The target is the iron-sulfur cluster assembly protein CyaY from Albidiferax ferrireducens.

Target sequence: MNDLEFMDRAENLLKAVETSCDRINDQTLADIDSQRVGSMVTLVFSNKSQIVINLQKPLHEIWLAAKSGGYHYKFDNKQWLDTKGQGEFFANLSRCASEQAGCPLVLNS

Starting antibody Fv: VH: QVQLVQSGAEVKKPGASVKVSCKAFGYIPPSAKFHWVRQAPGQGLEWVGWIRFSDGKTKYAQKFQGRVTMTRDTSISTAYMELSRLRSDDTAVYYCARLHVSDSGKPKSVWGQGTMVTVSS VL: DIQMTQSPSSVSASVGDRVTIACRASQDISSYLNWYQQRPGKAPQLLIYAASSLASGVPSRFSGSGSGTDFTLTINSLQPEDFATYYCQQHYTFPLTFGGGTKLEIK

The two are predicted to dock like this:
Amino acid sequence: MNDLEFMDRAENLLKAVETSCDRINDQTLADIDSQRVGSMVTLVFSNKSQIVINLQKPLHEIWLAAKSGGYHYKFDNKQWLDTKGQGEFFANLSRCASEQAGCPLVLNS
Amino acid sequence: QVQLVQSGAEVKKPGASVKVSCKAFGYIPPSAKFHWVRQAPGQGLEWVGWIRFSDGKTKYAQKFQGRVTMTRDTSISTAYMELSRLRSDDTAVYYCARLHVSDSGKPKSVWGQGTMVTVSS
Amino acid sequence: DIQMTQSPSSVSASVGDRVTIACRASQDISSYLNWYQQRPGKAPQLLIYAASSLASGVPSRFSGSGSGTDFTLTINSLQPEDFATYYCQQHYTFPLTFGGGTKLEIK
């Protein structure tokens, strides 16, 4: 994957995160504030805890920093997978967000 | 810590309107929804609707559609609920609430003290 | 709209008793069910979220169970402060709807 393809796929991932938060806010009790600065999205929860999602262009990775820890993802031709084999990006993001929001949430592509 | 403080009790005649205020103290995230829930004397809880503080988007229970209007003033951190064409069965305590505030990874709810609205001839 | 049916409407019990309150949804709501406690003259407070998880500050004598359409709140070893009205509430979809309440009274 070249840099241009990485940036395009990563941008699509960030947009899907933002769209998921809008849907969650409209359809559930959860109140998640999403903020976009360039290639970084920050989710802010009601208790001011955060999830930060940013790009690591030299590595072609997506980095997720949540209360539970830091996670790194690479694209495998279908989806973004944890570099330590701990699952798919949106499944893990949904778990982290649910913990920080205190209710079951689904973020997806 | 978020606290919600509501306006005082109101007595109204049938056909009038009432506007209840709910002032928030503490941090209000832009995505925050303020819910309104009412409780008639000796009765259960009934959801009226919500307003999102940042953009004023609303969602109302069908029963109140056309009679309820929710607004907010972000400059004073205050949400409002107005109910028109009042009837005796609108007599209730009206609560504003943040129904799902995260507290150290577990939720809590934050409610105003309630506003008694009495509709009588 | 999703109807929430709560039973019983009232229970008389003594301190130390075990009490079980039932809540039924008119359709599958997965685990999107909350329980609230309301003490006399006070606003409701969140007690159980996601059907079975304790809200912030809630003692372990409270427990919730169920998924789909049938849910249960259990209070083990009642304390004097537990005499209140309890409401289930679904948040699977708007409008939010509450059960009719269960008043728990001292015997």

None of these binders has been made or assayed, so every structure and outcome here is a computed prediction.

## Variant 1: H:K33N

H:K33N has a strongly negative predicted effect, so the starting design remains the template, the best design so far on which each variant is built. (H: and L: mark the binder's heavy and light chains, each numbered sequentially; residues without a prefix belong to the target.)

H:Lys33, in CDR-H1, hydrogen bonds to the backbone of target Asn25, Thr28 and Ala30. It also forms a salt bridge with Asp31 and bonds to that residue through its own backbone. With asparagine, the model cannot place the antibody reliably. The likely reason is that lysine delivers a positive charge into a cluster of backbone oxygens beside an acid, which a short, neutral amide cannot do.

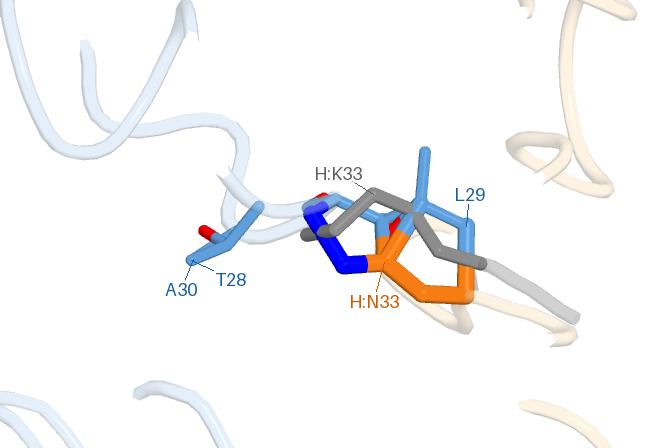
H:K33N near target Thr28, Leu29 and Ala30, with the old binder laid onto the new pose, the old side chain gray, the new one orange and the target residues blue. In every panel, a dashed line is a polar contact in that particular model; a bond that most other predictions lack is treated as absent in the text.

## Variant 2: H:S102K

H:S102K gives a far poorer predicted binder and is dropped. In CDR-H3, H:Ser102 rests against target Asn47 and hydrogen bonds both to it and to the backbone of Gln100. The lysine variant has no dependable binding geometry, so its contacts cannot be read. A long, positive side chain may be unwelcome in a region where the target has its own Lys48 and Lys67.

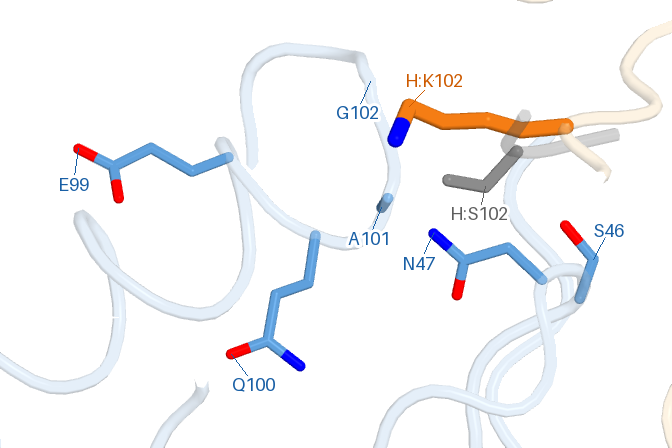
H:S102K with target Ser46, Asn47 and Glu99 through Gly102.

## Variant 3: L:F94Y

The predicted effect of L:F94Y is probably negative, and the template keeps its phenylalanine. L:Phe94, in CDR-L3, lies against target Gln27 and Thr28, whereas tyrosine retains only Gln27. Elsewhere, H:Ser102 gains a hydrogen bond between its backbone and that of Asn47. The added hydroxyl may nudge the ring away from Thr28, though that reading is as tentative as the outcome.

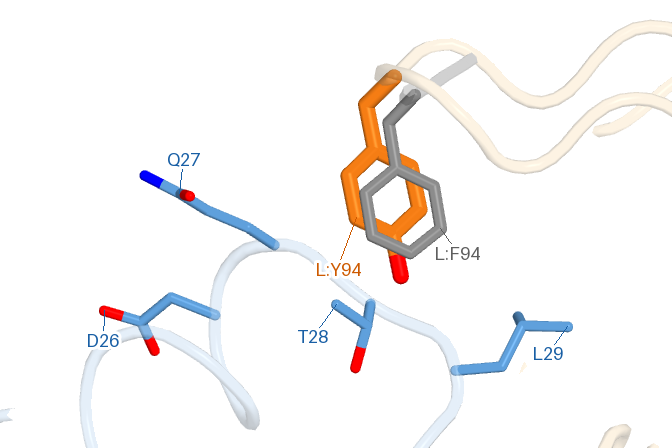
L:F94Y beside target Asp26, Gln27, Thr28 and Leu29.

## Variant 4: H:R52Y/H:K59E

With H:R52Y/H:K59E the antibody is a much poorer predicted binder, and neither replacement is kept. Both sit in CDR-H2, where H:Arg52 forms a salt bridge with target Asp26 and H:Lys59 grazes the same residue. No trustworthy complex emerges for the variant. Removing both positive charges and adding an acid plausibly turns attraction to Asp26 into repulsion, but the share of each replacement is unknown.

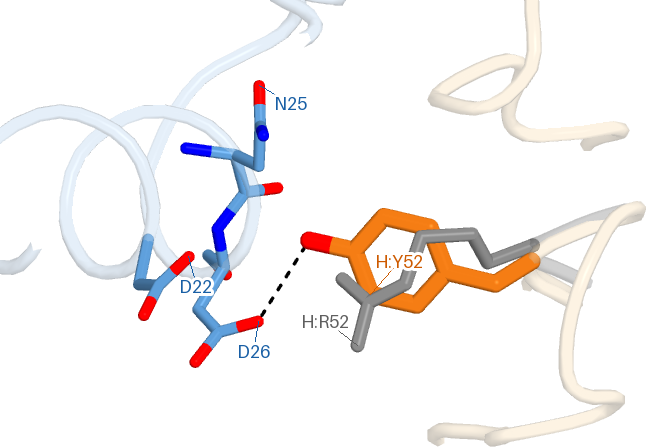
H:R52Y with target Asp22, Asn25 and Asp26.

## Variant 5: H:S31G

H:S31G has a negative predicted effect and is set aside. H:Ser31, in CDR-H1, sits against target Asp31 and Asp33 and hydrogen bonds to the backbone of Ile32. Glycine hardly reaches any of them.

Farther away, H:His100 loses its hydrogen bond to the Gly102 backbone, L:Tyr32 leaves Pro104 and L:Tyr49 leaves Gly102. New contacts of H:Lys33 with Asn25 and L:Phe94 with Asp26 do not appear to compensate. Serine may help seat the whole antibody, a role for which flexible glycine, with no side chain, is poorly equipped.

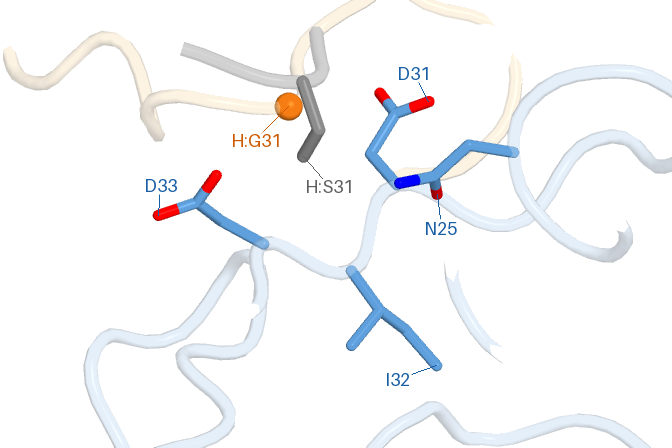
H:S31G with target Asn25, Asp31, Ile32 and Asp33.

## Variant 6: H:R52E/H:R98N

For H:R52E/H:R98N the predicted effect is strongly negative, and the template stands. H:Arg52 in CDR-H2 and H:Arg98 in CDR-H3 form salt bridges with target Asp26 and Asp31, respectively. The variant reverses the first charge and removes the second, and its position on the target becomes uncertain. As in variant 4, lost charge complementarity is the likely cause, although neither arginine is tested alone.

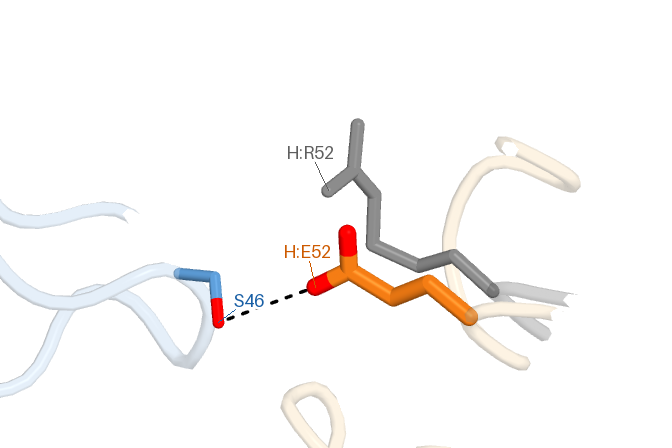
H:R52E with target Ser46, the old binder laid onto the new pose.

## Variant 7: H:S104N

The predicted effect of H:S104N is neutral, so it is not adopted. H:Ser104, in CDR-H3, only brushes target Asn47, and asparagine brushes Asn47 and Lys67.

Elsewhere, H:Lys33 gains packing with Asp31, H:His100 with Ala101 and L:Tyr49 with Cys103. In exchange, H:His100 loses its bond to the Gly102 backbone, L:Tyr32 loses Pro104 and L:Phe94 loses Thr28. These shifts seem to cancel, and the position itself looks peripheral.

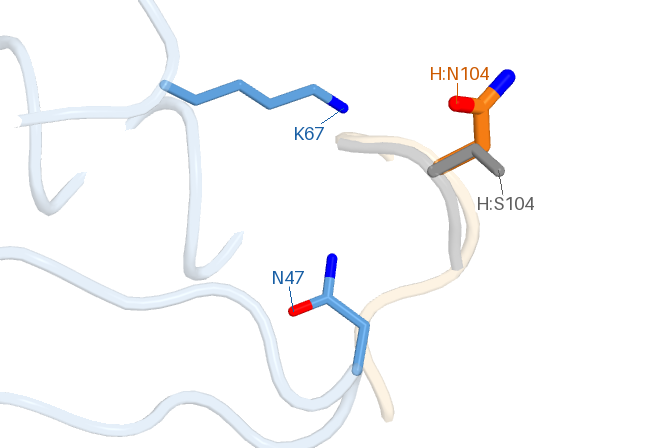
H:S104N near target Asn47 and Lys67.

## Variant 8: H:S102I/H:G105N

H:S102I/H:G105N is a better predicted binder and becomes the template. In CDR-H3, H:Ile102 gives up serine's hydrogen bonds to target Asn47 and Gln100. It instead packs against Asn47 and Ala101 and bonds to Ser46 through its own backbone. H:Gly105 only skims Asn47, Glu99 and Gly102, while H:Asn105 rests against Lys67. H:His100 loses its bond to the Gly102 backbone.

Fuller packing along the loop may outweigh the lost bonds, but neither replacement can be credited separately. Serine is evidently dispensable in this pairing, which suggests that the trouble in variant 2 lies with lysine's charge or length.

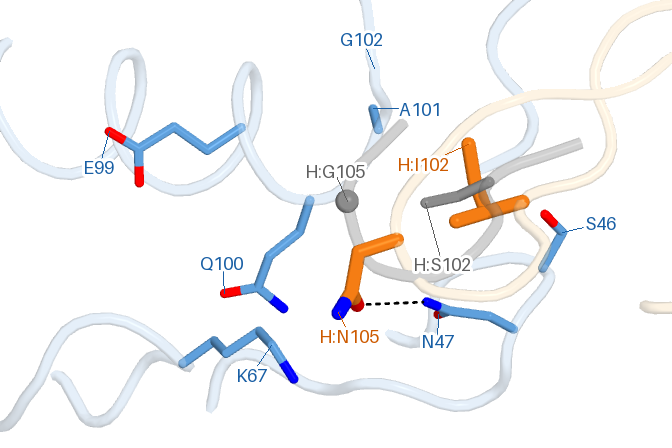
H:S102I/H:G105N with target Ser46, Asn47, Lys67 and Glu99 through Gly102.

## Variant 9: H:H100I

H:H100I leaves predicted binding about the same, and the template is unchanged. Here H:His100, in CDR-H3, touches target Leu29 and Cys103 and hydrogen bonds to the backbone of Ala101. Isoleucine keeps only Leu29. Meanwhile H:Pro107 gains contact with Gly102, and H:Trp50 loses contact with Asp26. The even result suggests that nonpolar contact with Leu29 matters more at this position than histidine's hydrogen bond.

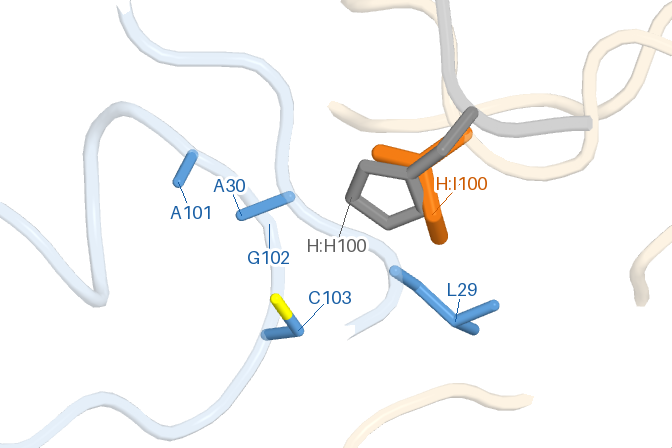
H:H100I with target Leu29, Ala30, Ala101, Gly102 and Cys103.

## Variant 10: L:H91I

L:H91I makes a poorer predicted binder and is discarded. At this CDR-L3 position both histidine and isoleucine contact target Leu29, so the visible differences lie elsewhere. L:Leu96 comes away from Leu29 and H:Trp50 from Asp26, while H:Lys33 picks up Leu29 and H:His100 gains packing and a hydrogen bond at Gly102. A branched side chain may fit around Leu29 less well than a flat ring, but these mixed contacts do not settle the cause.

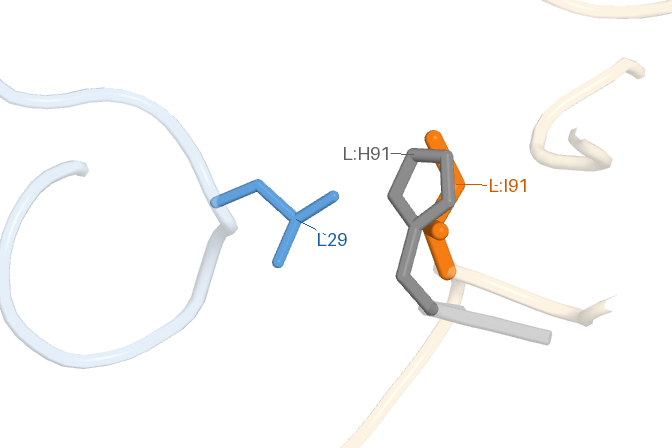
L:H91I beside target Leu29.

## Variant 11: H:P29L

The predicted effect of H:P29L is positive, and it joins the template. H:Pro29, in CDR-H1, contacts only target Ser46. H:Leu29 instead reaches across Asp31, Ile32, Asp33, Val44 and Phe45, where the target's loops meet its strands. The longer side chain probably buries a partly hydrophobic patch that proline leaves uncovered. Removing proline's backbone constraint may also help the loop settle.

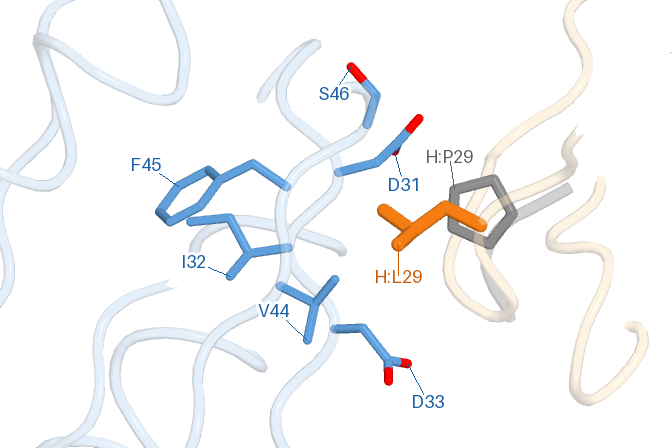
H:P29L with target Asp31, Ile32, Asp33, Val44, Phe45 and Ser46.

## Variant 12: H:H100I

On the template that now carries H:Leu29, H:H100I has a slightly positive predicted effect and is carried forward. Histidine's contact with target Cys103 and its bond to the Ala101 backbone again disappear. This time, however, isoleucine touches Gly102 as well as target Leu29. H:Ile102 also gains Gln100, and H:Pro107 gains Gly102.

The change in CDR-H1 may let CDR-H3 lie a little closer to the target. The difference from variant 9 is small, but it suggests that a neutral replacement is worth retrying once the template has changed.

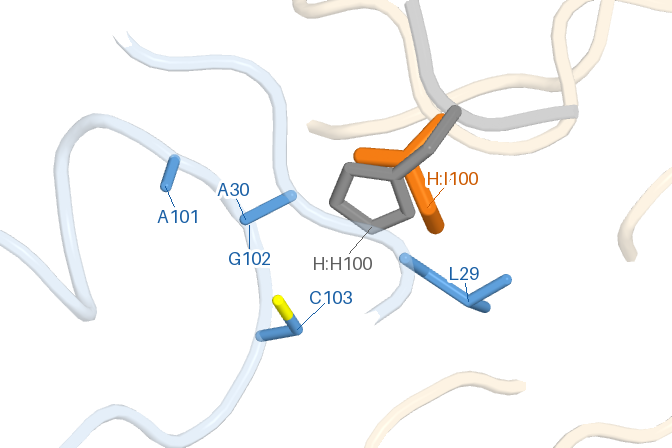
H:H100I among target Leu29, Ala30, Ala101, Gly102 and Cys103.

## Variant 13: L:Y49E

L:Y49E is neither a better nor a poorer predicted binder, so tyrosine stays. This framework residue lies against target Gly102, and glutamate contacts Cys103 instead. H:Tyr27 gains Ser46, while H:Leu29 loses Asp33 and H:Ile102 loses Gln100 and Ala101. The acid is perhaps tolerated because it faces an uncharged stretch of the target, unlike those introduced near Asp26.

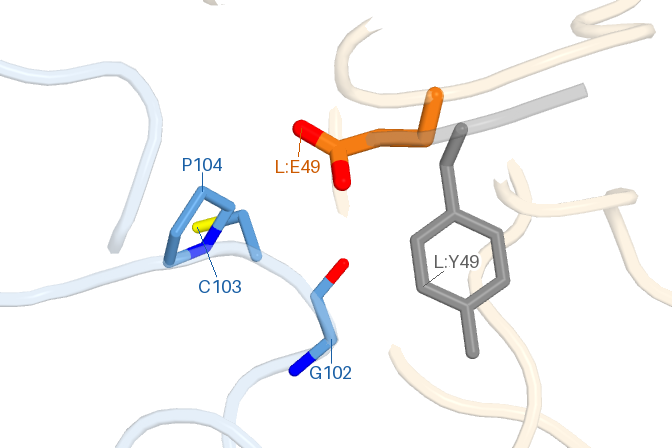
L:Y49E with target Gly102, Cys103 and Pro104.

## Variant 14: H:K33H

H:K33H yields a far poorer predicted binder, and the template retains lysine. Histidine still hydrogen bonds to the backbone of target Asn25, packs against that residue and keeps the bond from its own backbone to Asp31. However, the bonds to the Thr28 and Ala30 backbone vanish, and the Asp31 salt bridge becomes an ordinary hydrogen bond. Added packing between H:Asn105 and Lys67 does not rescue the variant.

Like asparagine, histidine is shorter than lysine and largely uncharged. Together, the results imply that this site needs both reach and charge, and that hydrogen bonding alone is insufficient.

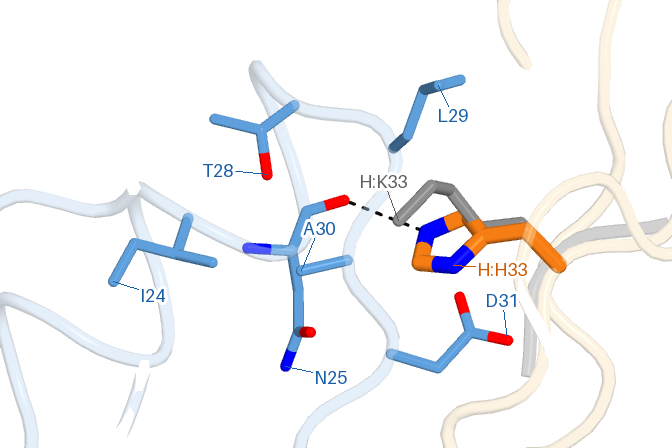
H:K33H with target Ile24, Asn25, Thr28, Leu29, Ala30 and Asp31.

## Variant 15: L:Y32V

L:Y32V has essentially no predicted effect and is not taken up. In CDR-L1, valine contacts target Pro104 as tyrosine does. H:Ser31 loses a hydrogen bond to the Asp33 backbone and H:Ile100 loses Gly102, at no evident cost. A modest nonpolar surface appears to be enough for Pro104.

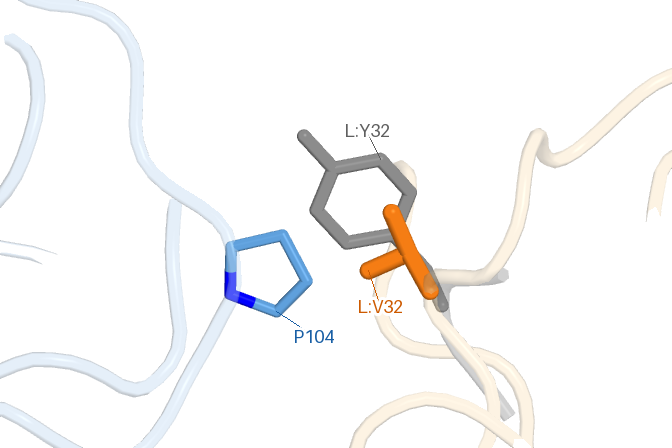
L:Y32V beside target Pro104.

## The resulting design

The best design is variant 12, which carries H:P29L/H:H100I/H:S102I/H:G105N and an unchanged light chain. It is a far better predicted binder than the starting antibody, and its interface is modelled with confidence.

Final sequence: VH: QVQLVQSGAEVKKPGASVKVSCKAFGYILPSAKFHWVRQAPGQGLEWVGWIRFSDGKTKYAQKFQGRVTMTRDTSISTAYMELSRLRSDDTAVYYCARLIVIDSNKPKSVWGQGTMVTVSS VL: DIQMTQSPSSVSASVGDRVTIACRASQDISSYLNWYQQRPGKAPQLLIYAASSLASGVPSRFSGSGSGTDFTLTINSLQPEDFATYYCQQHYTFPLTFGGGTKLEIK

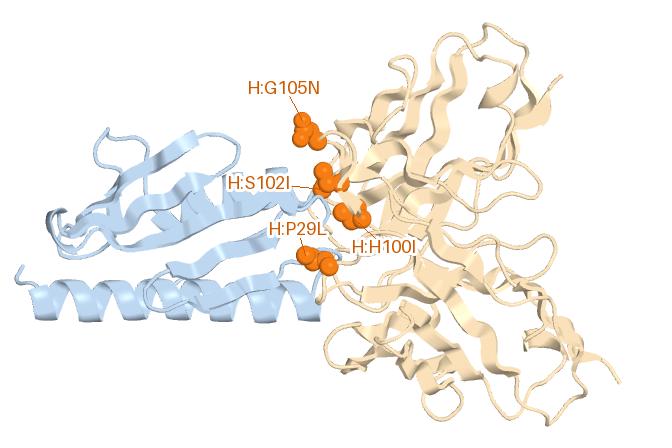
The whole final complex, with the target pale blue, the binder pale orange and the side chains that differ from the start as orange spheres.

## What CyaY wants from a binder

The predictions favor positive charge facing target Asp26 and Asp31. The clearest requirement is H:Lys33, which pairs with Asp31 while bonding to the backbone of the preceding loop. H:Arg98 also pairs with Asp31, and H:Arg52, H:Lys57 and H:Lys59 gather around Asp26. Nearby, small polar H:Ser31 bonds to Ile32 and Asp33.

Around these polar contacts, the predictions favor nonpolar packing. H:Leu29 covers the patch at Ile32, Val44 and Phe45, while H:Leu99, H:Ile100, L:His91 and L:Leu96 surround target Leu29. Isoleucine's advantage at H:100 is slight and depends on the template. H:Ile102 and H:Asn105 are supported as a pair, the first lying against Asn47, Gln100 and Ala101 and the second hydrogen bonding to Lys67 in the final model.

The changes most strongly disfavored are shorter, neutral residues at H:33, lysine at H:102, and paired replacements that remove or reverse the charges facing the aspartates. Glycine at H:31, isoleucine at L:91 and probably tyrosine at L:94 are also best avoided. H:104, L:32 and L:49 each tolerate the one replacement tried, making them the likeliest places to vary the sequence at little cost to predicted binding.